Client: The target is a RelE/ParE-family toxin from a type II toxin-antitoxin system of Rhizobium rhizogenes.
Target sequence: MERHIGTHARRSIAPRRGGEQLGSCSNNAAFPYRAYRADLEKIVGYIAQNNLTAALAMWDEIEAQVERLRDFPHSGRIGRLPGTRELVVTRTSFLVVYRVEDNIELIRVLHGAQQWPPVDSE
Starting antibody Fv, heavy then light, each chain numbered sequentially: VH: EVKLVESGGDLVKPGGSLKLSCAASGFTFSRYSMSWVRQTPDKRLEWVATIYKLSGSTYYPDSVKGRFTISRDNAKNTLYLQIDSLKSEDTAIYFCARLGRVDVMDYWGQGTSVTVSS VL: DIVMTQSPATLSVTPGDRVSLSCRASQTIIFFLHWYQQKSHESPRLLIKFVVVLDSGIPSRFSGSGSGSDFTLSINSVEPEDVGVYYCQNSLGDSFTFGGGTKLEIK

Computed backbone of the complex, before any changes:
Amino acid sequence: MERHIGTHARRSIAPRRGGEQLGSCSNNAAFPYRAYRADLEKIVGYIAQNNLTAALAMWDEIEAQVERLRDFPHSGRIGRLPGTRELVVTRTSFLVVYRVEDNIELIRVLHGAQQWPPVDSE
Amino acid sequence: EVKLVESGGDLVKPGGSLKLSCAASGFTFSRYSMSWVRQTPDKRLEWVATIYKLSGSTYYPDSVKGRFTISRDNAKNTLYLQIDSLKSEDTAIYFCARLGRVDVMDYWGQGTSVTVSS
Amino acid sequence: DIVMTQSPATLSVTPGDRVSLSCRASQTIIFFLHWYQQKSHESPRLLIKFVVVLDSGIPSRFSGSGSGSDFTLSINSVEPEDVGVYYCQNSLGDSFTFGGGTKLEIK
Repeated sequence: MERHIGTHARRSIAPRRGGEQLGSCSNNAAFPYRAYRADLEKIVGYIAQNNLTAALAMWDEIEAQVERLRDFPHSGRIGRLPGTRELVVTRTSFLVVYRVEDNIELIRVLHGAQQWPPVDSE
Repeated sequence: EVKLVESGGDLVKPGGSLKLSCAASGFTFSRYSMSWVRQTPDKRLEWVATIYKLSGSTYYPDSVKGRFTISRDNAKNTLYLQIDSLKSEDTAIYFCARLGRVDVMDYWGQGTSVTVSS
Repeated sequence: DIVMTQSPATLSVTPGDRVSLSCRASQTIIFFLHWYQQKSHESPRLLIKFVVVLDSGIPSRFSGSGSGSDFTLSINSVEPEDVGVYYCQNSLGDSFTFGGGTKLEIK
């Protein structure tokens, strides 16, 4: 619904403080895009065990639908984690958790049945 | 039709700074993640920086972290690499590369030469 | 960091030979392995992506195989224009590490 309003002046991609400026980090939670990327690689790696072509097509499909958020940043539903939104990736069993700031910040790729947000073990 | 042209390479002294540019044409620049890769005199290739398309997140190997800054101007179709505190081991040909399908480096520029000597 | 090790460092062959270039990763990189060719005085060119997928315009005499941590680039019948250096590259995670290269030359 909210298309192109306010997008013409400030939608340029700009580097953001955070993930990379802090040096090396193995904790995906401290660098949200790394968690998204790791989720995606895990999904593709799992599918590729039996079908590389399908694995690559899955990556392409998720990324193609995520790219639409550039023009339609609020098209995902209100997320279960406060301050986030969730894009249902049509034709797949996955959804993408993201946040709208100056840019689209990708957080996770979840299987639709996966518990979210994570529950503390204690 | 995809074309990447690096510029800004120079002869510089240790401790100096340099800013490299990569002019992109023949594709929608803002829809692609971009990287810088350098080739040292011994012909080894070393990735030195990546900037992702949507998030704008940047990543560097430990060898250059804190000294190198990748950035982009999507309105000008230009990628940049700021190199501070230059060292002799930074002597290399610097290529920009486009990350295509599943972040494969599918197109490379011709490179720009950086020489660091006293 | 994932270390990519290529062997041999140099391979001297006769046109028409079948050759194989080895690339080994220090840990599994699943299928996130790519091959590049660099001819003299040129920039690197993508040959093969995801172990086995030839890039557009690459001759069918090139092929890739392997999985996990052990990979091979094969040239069915070497031609004189294949002279150059061949690099493998890991793209798993945010680390794009290259092998040291294999120089292919005609003897």
All the structures and binding effects we discuss are computed; none has been measured in an experiment. Does heavy Tyr52Ile + heavy Gly56Asp, both in CDR-H2, bring about stronger binding than the parent sequence?

Consultant: No, binding is predicted to weaken, and by a large margin. In the parent sequence, heavy Tyr52 lies against target Tyr33 and hydrogen-bonds to target Arg37. Ile52 loses both and touches target Pro32 instead. Heavy Gly56 has only a slight contact with target Arg16, and Asp56 has only a slight one with target Thr7. The pose shifts, costing heavy Leu54 its contacts with target Val66 and Ile104, and heavy Ser30 its backbone hydrogen bond to target Arg70. The likely reason is this loss of apolar and aromatic contact, though the two swaps can't be separated. The parent sequence stays.

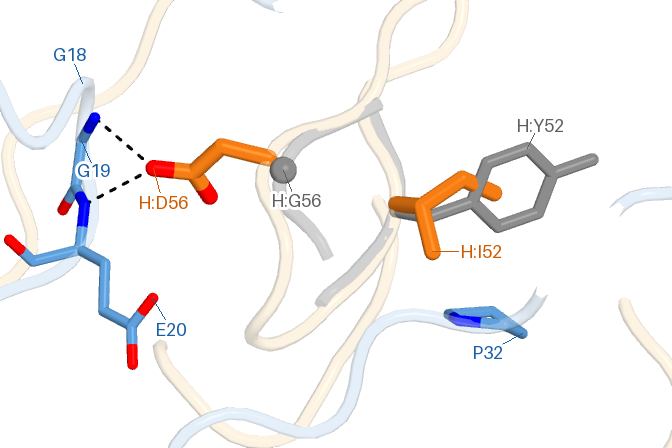
Heavy Tyr52Ile + heavy Gly56Asp, old side chains gray and new ones orange, with target Gly18, Gly19, Glu20 and Pro32 in blue; the old binder is laid onto the new pose. In every panel, a dashed line is a polar contact in that particular model; the discussion ignores those that don't recur across predictions.

Client: How would you describe the impact of heavy Ser55Thr + heavy Gly56Leu, also in CDR-H2?

Consultant: Positive, most likely: the mutant is predicted to bind better. Heavy Ser55 only grazes target Tyr33, Asn103 and Ile104, while Thr55 sits firmly against target Tyr33 and Leu106. Heavy Leu56 reaches target Asn103, which Gly56, lacking a side chain, does not. Larger, more apolar side chains probably cover more of the target here, but the pair was tested together. Both swaps are carried forward into a new parent sequence.

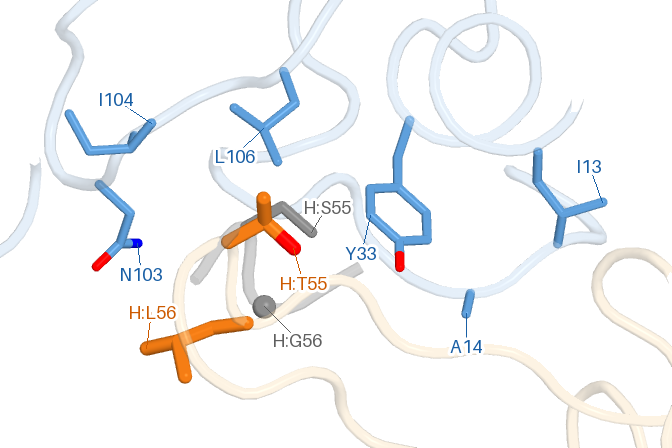
Heavy Ser55Thr + heavy Gly56Leu, with target Ile13, Ala14, Tyr33, Asn103, Ile104 and Leu106.

Client: Now heavy Val102Leu in CDR-H3 + light Phe96Tyr in CDR-L3. Would you expect them to destabilise the complex?

Consultant: No, predicted stability stays about the same. Heavy Val102 rests on target Trp59; Leu102 keeps that contact and adds target Leu56. Light Phe96 lies at the margin of target Arg37, and Tyr96 hydrogen-bonds to it. The contacts don't explain why these additions bring no predicted gain. The parent sequence is unchanged.

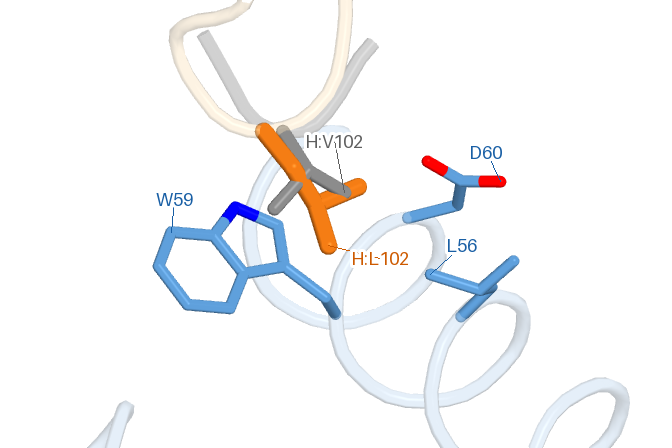
Heavy Val102Leu, with target Leu56, Trp59 and Asp60.

Client: Give a verdict on light Ser91Lys + light Leu92Lys, neighbours in CDR-L3: tighter, looser or same binding?

Consultant: Same, as far as the prediction goes. Light Ser91 makes a backbone hydrogen bond to target Arg37. Lys91 instead puts a positive charge near that arginine, but also forms a salt bridge with target Glu41. Light Leu92 lies against Glu41, a contact Lys92 mostly loses. The pose shifts, and light Phe32 comes away from target Trp59. Attraction to Glu41 may offset the repulsion from Arg37. The parent sequence stays.

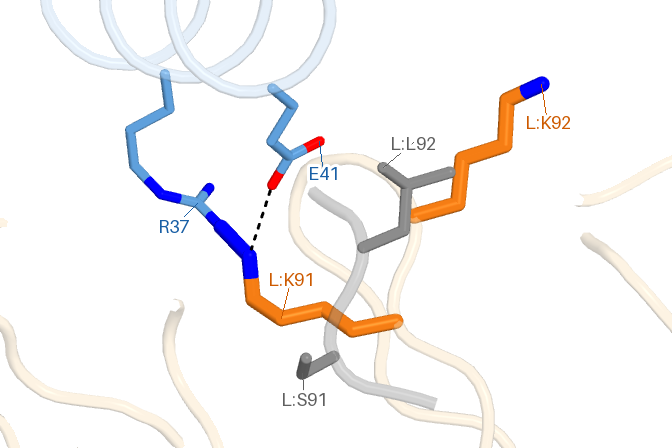
Light Ser91Lys + light Leu92Lys, with target Arg37 and Glu41.

Client: Does heavy Ser30Gly in CDR-H1 + light Val53Ile in CDR-L2 bring about stronger binding?

Consultant: No; predicted binding matches the parent sequence. Heavy Ser30 holds target Arg70 through a backbone hydrogen bond, and Gly30 keeps it. Light Val53 is at the fringe of target Leu52, and the larger Ile53 makes fuller contact. The pose shifts somewhat. Since the bond at heavy 30 comes from the backbone, losing the serine side chain probably matters little. Neither swap is carried forward.

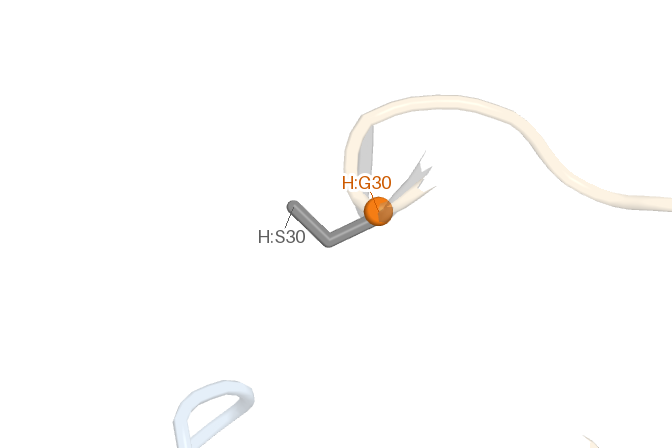
Heavy Ser30Gly, with the old binder laid onto the new pose; no target residue is close enough to be drawn.

Client: What is the impact of heavy Arg31Ala in CDR-H1 + heavy Leu54Ile in CDR-H2?

Consultant: Negative, most likely; binding is predicted to be weaker. In this parent sequence, heavy Arg31 sits loosely near target Glu67 and Arg70, and Ala31 is left with only a slight contact to Arg70. Heavy Leu54 touches target Val66, Arg70 and Ile104; Ile54 keeps Val66 and Ile104 but trades Arg70 for Glu67. Alanine has no charge to offer Glu67, which may account for part of the loss, but the swap at 54 could contribute too. The parent sequence stays.

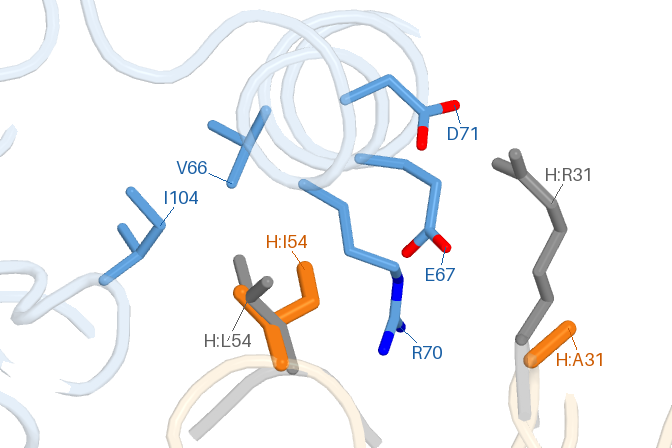
Heavy Arg31Ala + heavy Leu54Ile, with target Val66, Glu67, Arg70, Asp71 and Ile104.

Client: Would you expect heavy Val102Ser in CDR-H3 + light Leu92Phe in CDR-L3 to destabilise the complex?

Consultant: No, complex stability is predicted to stay about the same. Ser102 still touches target Trp59, as heavy Val102 does, and gains a hydrogen bond to target Asp60. Light Phe92 keeps Leu92's contact with target Glu41. Elsewhere, light Phe50 gains Trp59, while heavy Arg101 loses target Leu56 and light Gly93 loses a backbone hydrogen bond to target Arg37. The new polar bond may make up for the smaller apolar surface at 102. The parent sequence is unchanged.

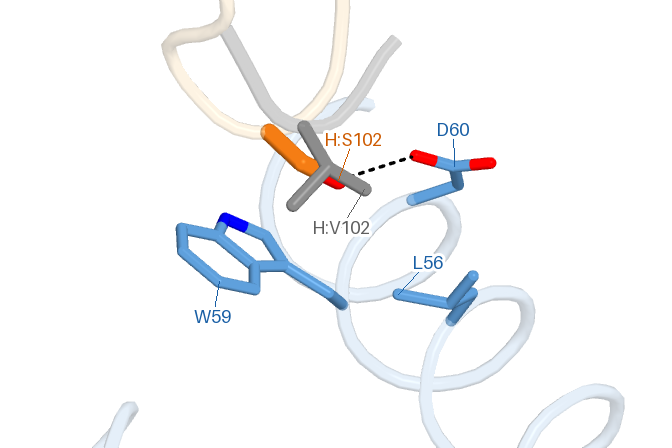
Heavy Val102Ser, with target Leu56, Trp59 and Asp60.

Client: Your verdict on heavy Lys53Tyr in CDR-H2 + light Val52Ile in CDR-L2: tighter, looser or same?

Consultant: Looser, by prediction. Heavy Lys53 forms a salt bridge with target Glu63; Tyr53 gives that up and lies against target Glu67. Light Ile52 makes fuller contact with target Leu52 than Val52 does. The pose shifts, and heavy Tyr52 loses its hydrogen bond to target Arg37. An uncharged tyrosine can't replace lysine's charge pairing, which is the likelier source of the loss, though the swaps came together. The parent sequence stays.

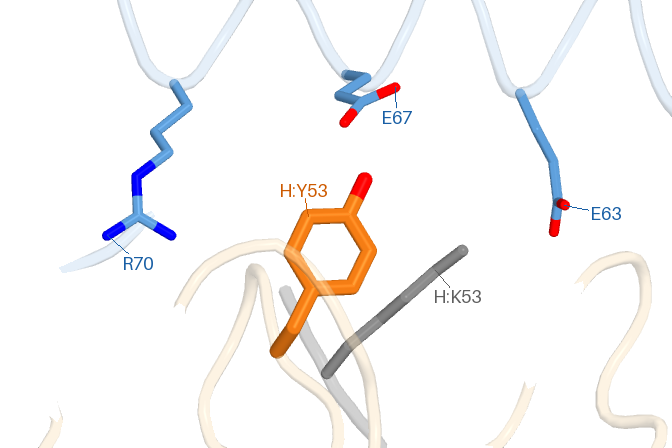
Heavy Lys53Tyr, with target Glu63, Glu67 and Arg70.

Client: Does heavy Tyr52Leu + heavy Ser57Leu, both in CDR-H2, bring about stronger binding?

Consultant: No; the predicted binding is about equal. Leu52 keeps heavy Tyr52's contact with target Tyr33 but loses the hydrogen bond to target Arg37. Heavy Ser57 only skims target Gly19 and Tyr33, whereas Leu57 settles against Tyr33. After a pose shift, heavy Lys19 also forms a salt bridge with target Glu20. The added contacts may balance the lost hydrogen bond. Neither swap is kept.

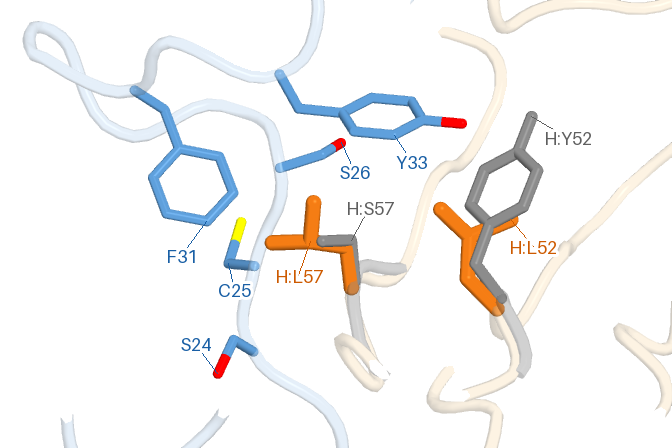
Heavy Tyr52Leu + heavy Ser57Leu, with target Ser24, Cys25, Ser26, Phe31 and Tyr33; the old binder is laid onto the new pose.

Client: How would you describe the impact of heavy Leu56His in CDR-H2 + light Ile30Lys in CDR-L1?

Consultant: Negligible, most likely, on the predicted binding. Heavy Leu56 lies against target Asn103, and His56 makes only a glancing contact there. Light Ile30 touches target Gly45, while Lys30 merely comes near target Lys42. Both contacts thin out at no predicted cost, so neither is likely to carry much of the binding. The parent sequence stays.

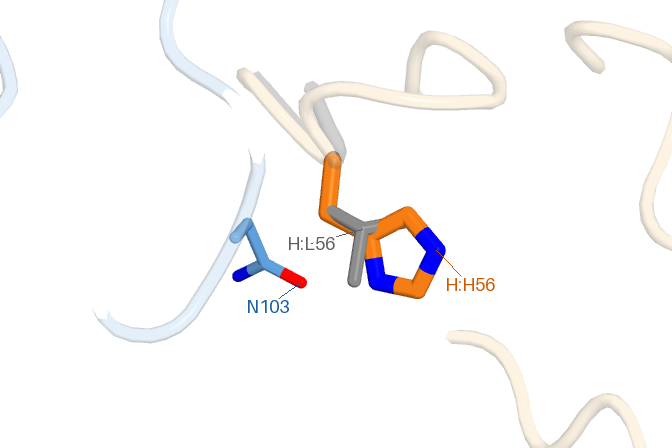
Heavy Leu56His, with target Asn103.

Client: Would you expect heavy Arg101Asn in CDR-H3 + light Phe32Ile in CDR-L1 to destabilise the complex?

Consultant: Yes, the complex is predicted to be less stable. Heavy Arg101 pairs its charge with target Asp60 and lies along target Leu56; Asn101 keeps only a hydrogen bond to Asp60. Light Phe32 touches target Glu41 and Trp59, but Ile32 barely reaches Glu41. The pose shifts, and light Ser91 and Leu92 lose their contacts with target Arg37 and Glu41. Asparagine is shorter and uncharged, and isoleucine lacks the ring, so either swap could be responsible. The parent sequence stays.

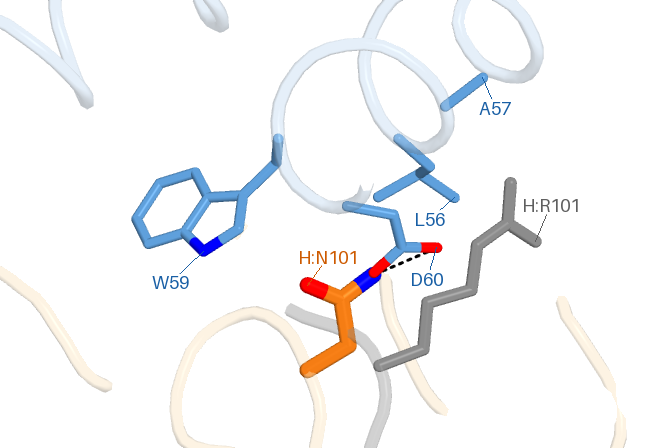
Heavy Arg101Asn, with target Leu56, Ala57, Trp59 and Asp60.

Client: Give a verdict on heavy Tyr52Phe in CDR-H2 + light Asp94Leu in CDR-L3: tighter, looser or same?

Consultant: Tighter, by prediction. Phe52 keeps the contact with target Tyr33 but gives up heavy Tyr52's hydrogen bond to target Arg37. Light Asp94 only brushes target Arg34, whereas Leu94 spreads over target Tyr33, Arg34 and Arg37. The pose shifts, and light Gly93 loses its backbone hydrogen bond to Arg37. Leucine's added apolar contact probably helps, but the pair was not split. Both swaps are carried forward into a new parent sequence.

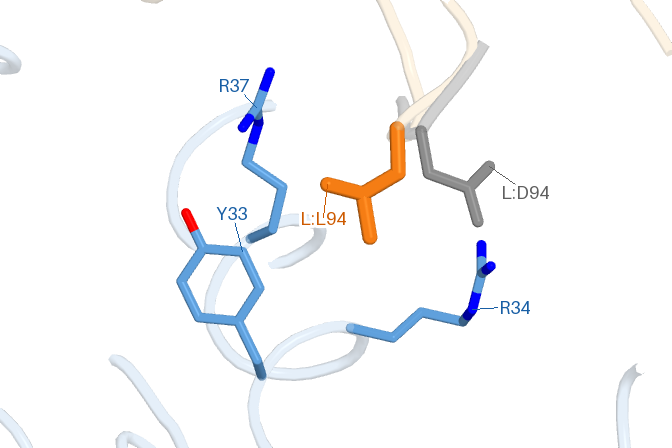
Light Asp94Leu, with target Tyr33, Arg34 and Arg37.

Client: Does heavy Leu54Tyr in CDR-H2 + light Phe31Met in CDR-L1 bring about stronger binding?

Consultant: No, binding is predicted to weaken greatly. Tyr54 keeps heavy Leu54's contacts with target Val66 and Arg70, loses Ile104, and gains Leu106 and a hydrogen bond to Glu67. Light Met31 keeps Phe31's contacts with target Val44, Ala48 and Leu52 but loses Leu56. The pose shifts, and heavy Thr55, Ser57 and Tyr59 lose contacts with target Leu106, Tyr33 and Glu20 respectively. The bulkier tyrosine may crowd out its neighbours, though its own contacts look good. The parent sequence stays.

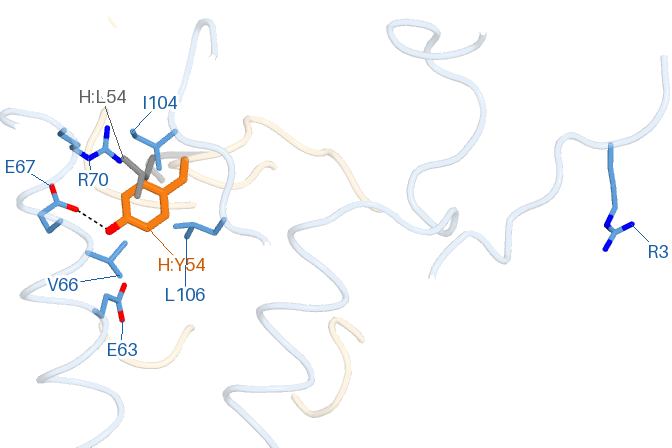
Heavy Leu54Tyr, with target Arg3, Glu63, Val66, Glu67, Arg70, Ile104 and Leu106.

Client: What is the impact of heavy Arg31Asn + light Phe32Tyr, one in each chain's CDR1?

Consultant: Negative, most likely; weaker binding is predicted. Heavy Arg31 forms a salt bridge with target Glu67, despite the like charge of nearby target Arg70. Asn31 has only slight contact with either. Light Tyr32 gains a hydrogen bond to the backbone of target Glu41 but loses Phe32's contact with target Trp59. Losing the charge pair with Glu67 is a plausible cause, with the light-chain swap a possible contributor. The parent sequence stays.

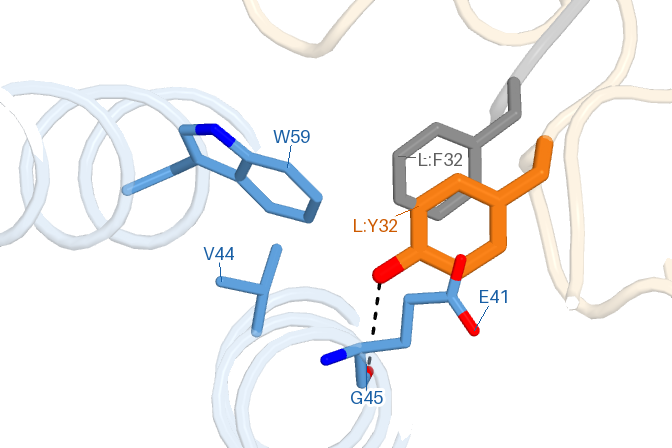
Light Phe32Tyr, with target Glu41, Val44, Gly45 and Trp59.

Client: Which sequence is best overall?

Consultant: The one carrying heavy Tyr52Phe, Ser55Thr and Gly56Leu + light Asp94Leu, predicted to bind better than the starting Fv.
Best sequence: VH: EVKLVESGGDLVKPGGSLKLSCAASGFTFSRYSMSWVRQTPDKRLEWVATIFKLTLSTYYPDSVKGRFTISRDNAKNTLYLQIDSLKSEDTAIYFCARLGRVDVMDYWGQGTSVTVSS VL: DIVMTQSPATLSVTPGDRVSLSCRASQTIIFFLHWYQQKSHESPRLLIKFVVVLDSGIPSRFSGSGSGSDFTLSINSVEPEDVGVYYCQNSLGLSFTFGGGTKLEIK

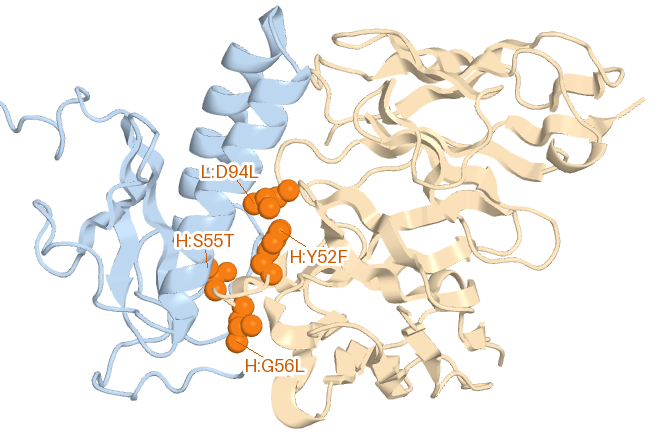
The whole final complex, target pale blue and binder pale orange, with the side chains that differ from the start as orange spheres.

Client: So what does this target want from a binder?

Consultant: The predictions favor positive charge facing the target's acidic residues: heavy Arg31 near Glu67, Lys53 near Glu63 and Arg101 near Asp60. Every swap to a neutral residue there sits in a weaker pair. They also favor leucine at heavy 54, against Val66 and Ile104; isoleucine and tyrosine both appear in weaker pairs.

At heavy 52, the side chain should keep touching target Tyr33: phenylalanine and leucine do, while isoleucine doesn't and belongs to a much weaker pair. Threonine at heavy 55 and leucine at light 94 add apolar contact around Tyr33, each within a favorable pair. Aromatic rings at light 31 and 32 look worth keeping, against target Leu56 and Trp59, although each was only changed alongside a heavy-chain swap.

Other positions look forgiving: heavy 30 and 102, and light 30, 91 and 92, all accept changes without a clear predicted cost. Heavy 56 takes leucine or histidine, but aspartate there appears only in a much weaker pair. The main things to avoid are neutralising those heavy-chain charges, crowding heavy 54, and counting new contacts as proof of a gain.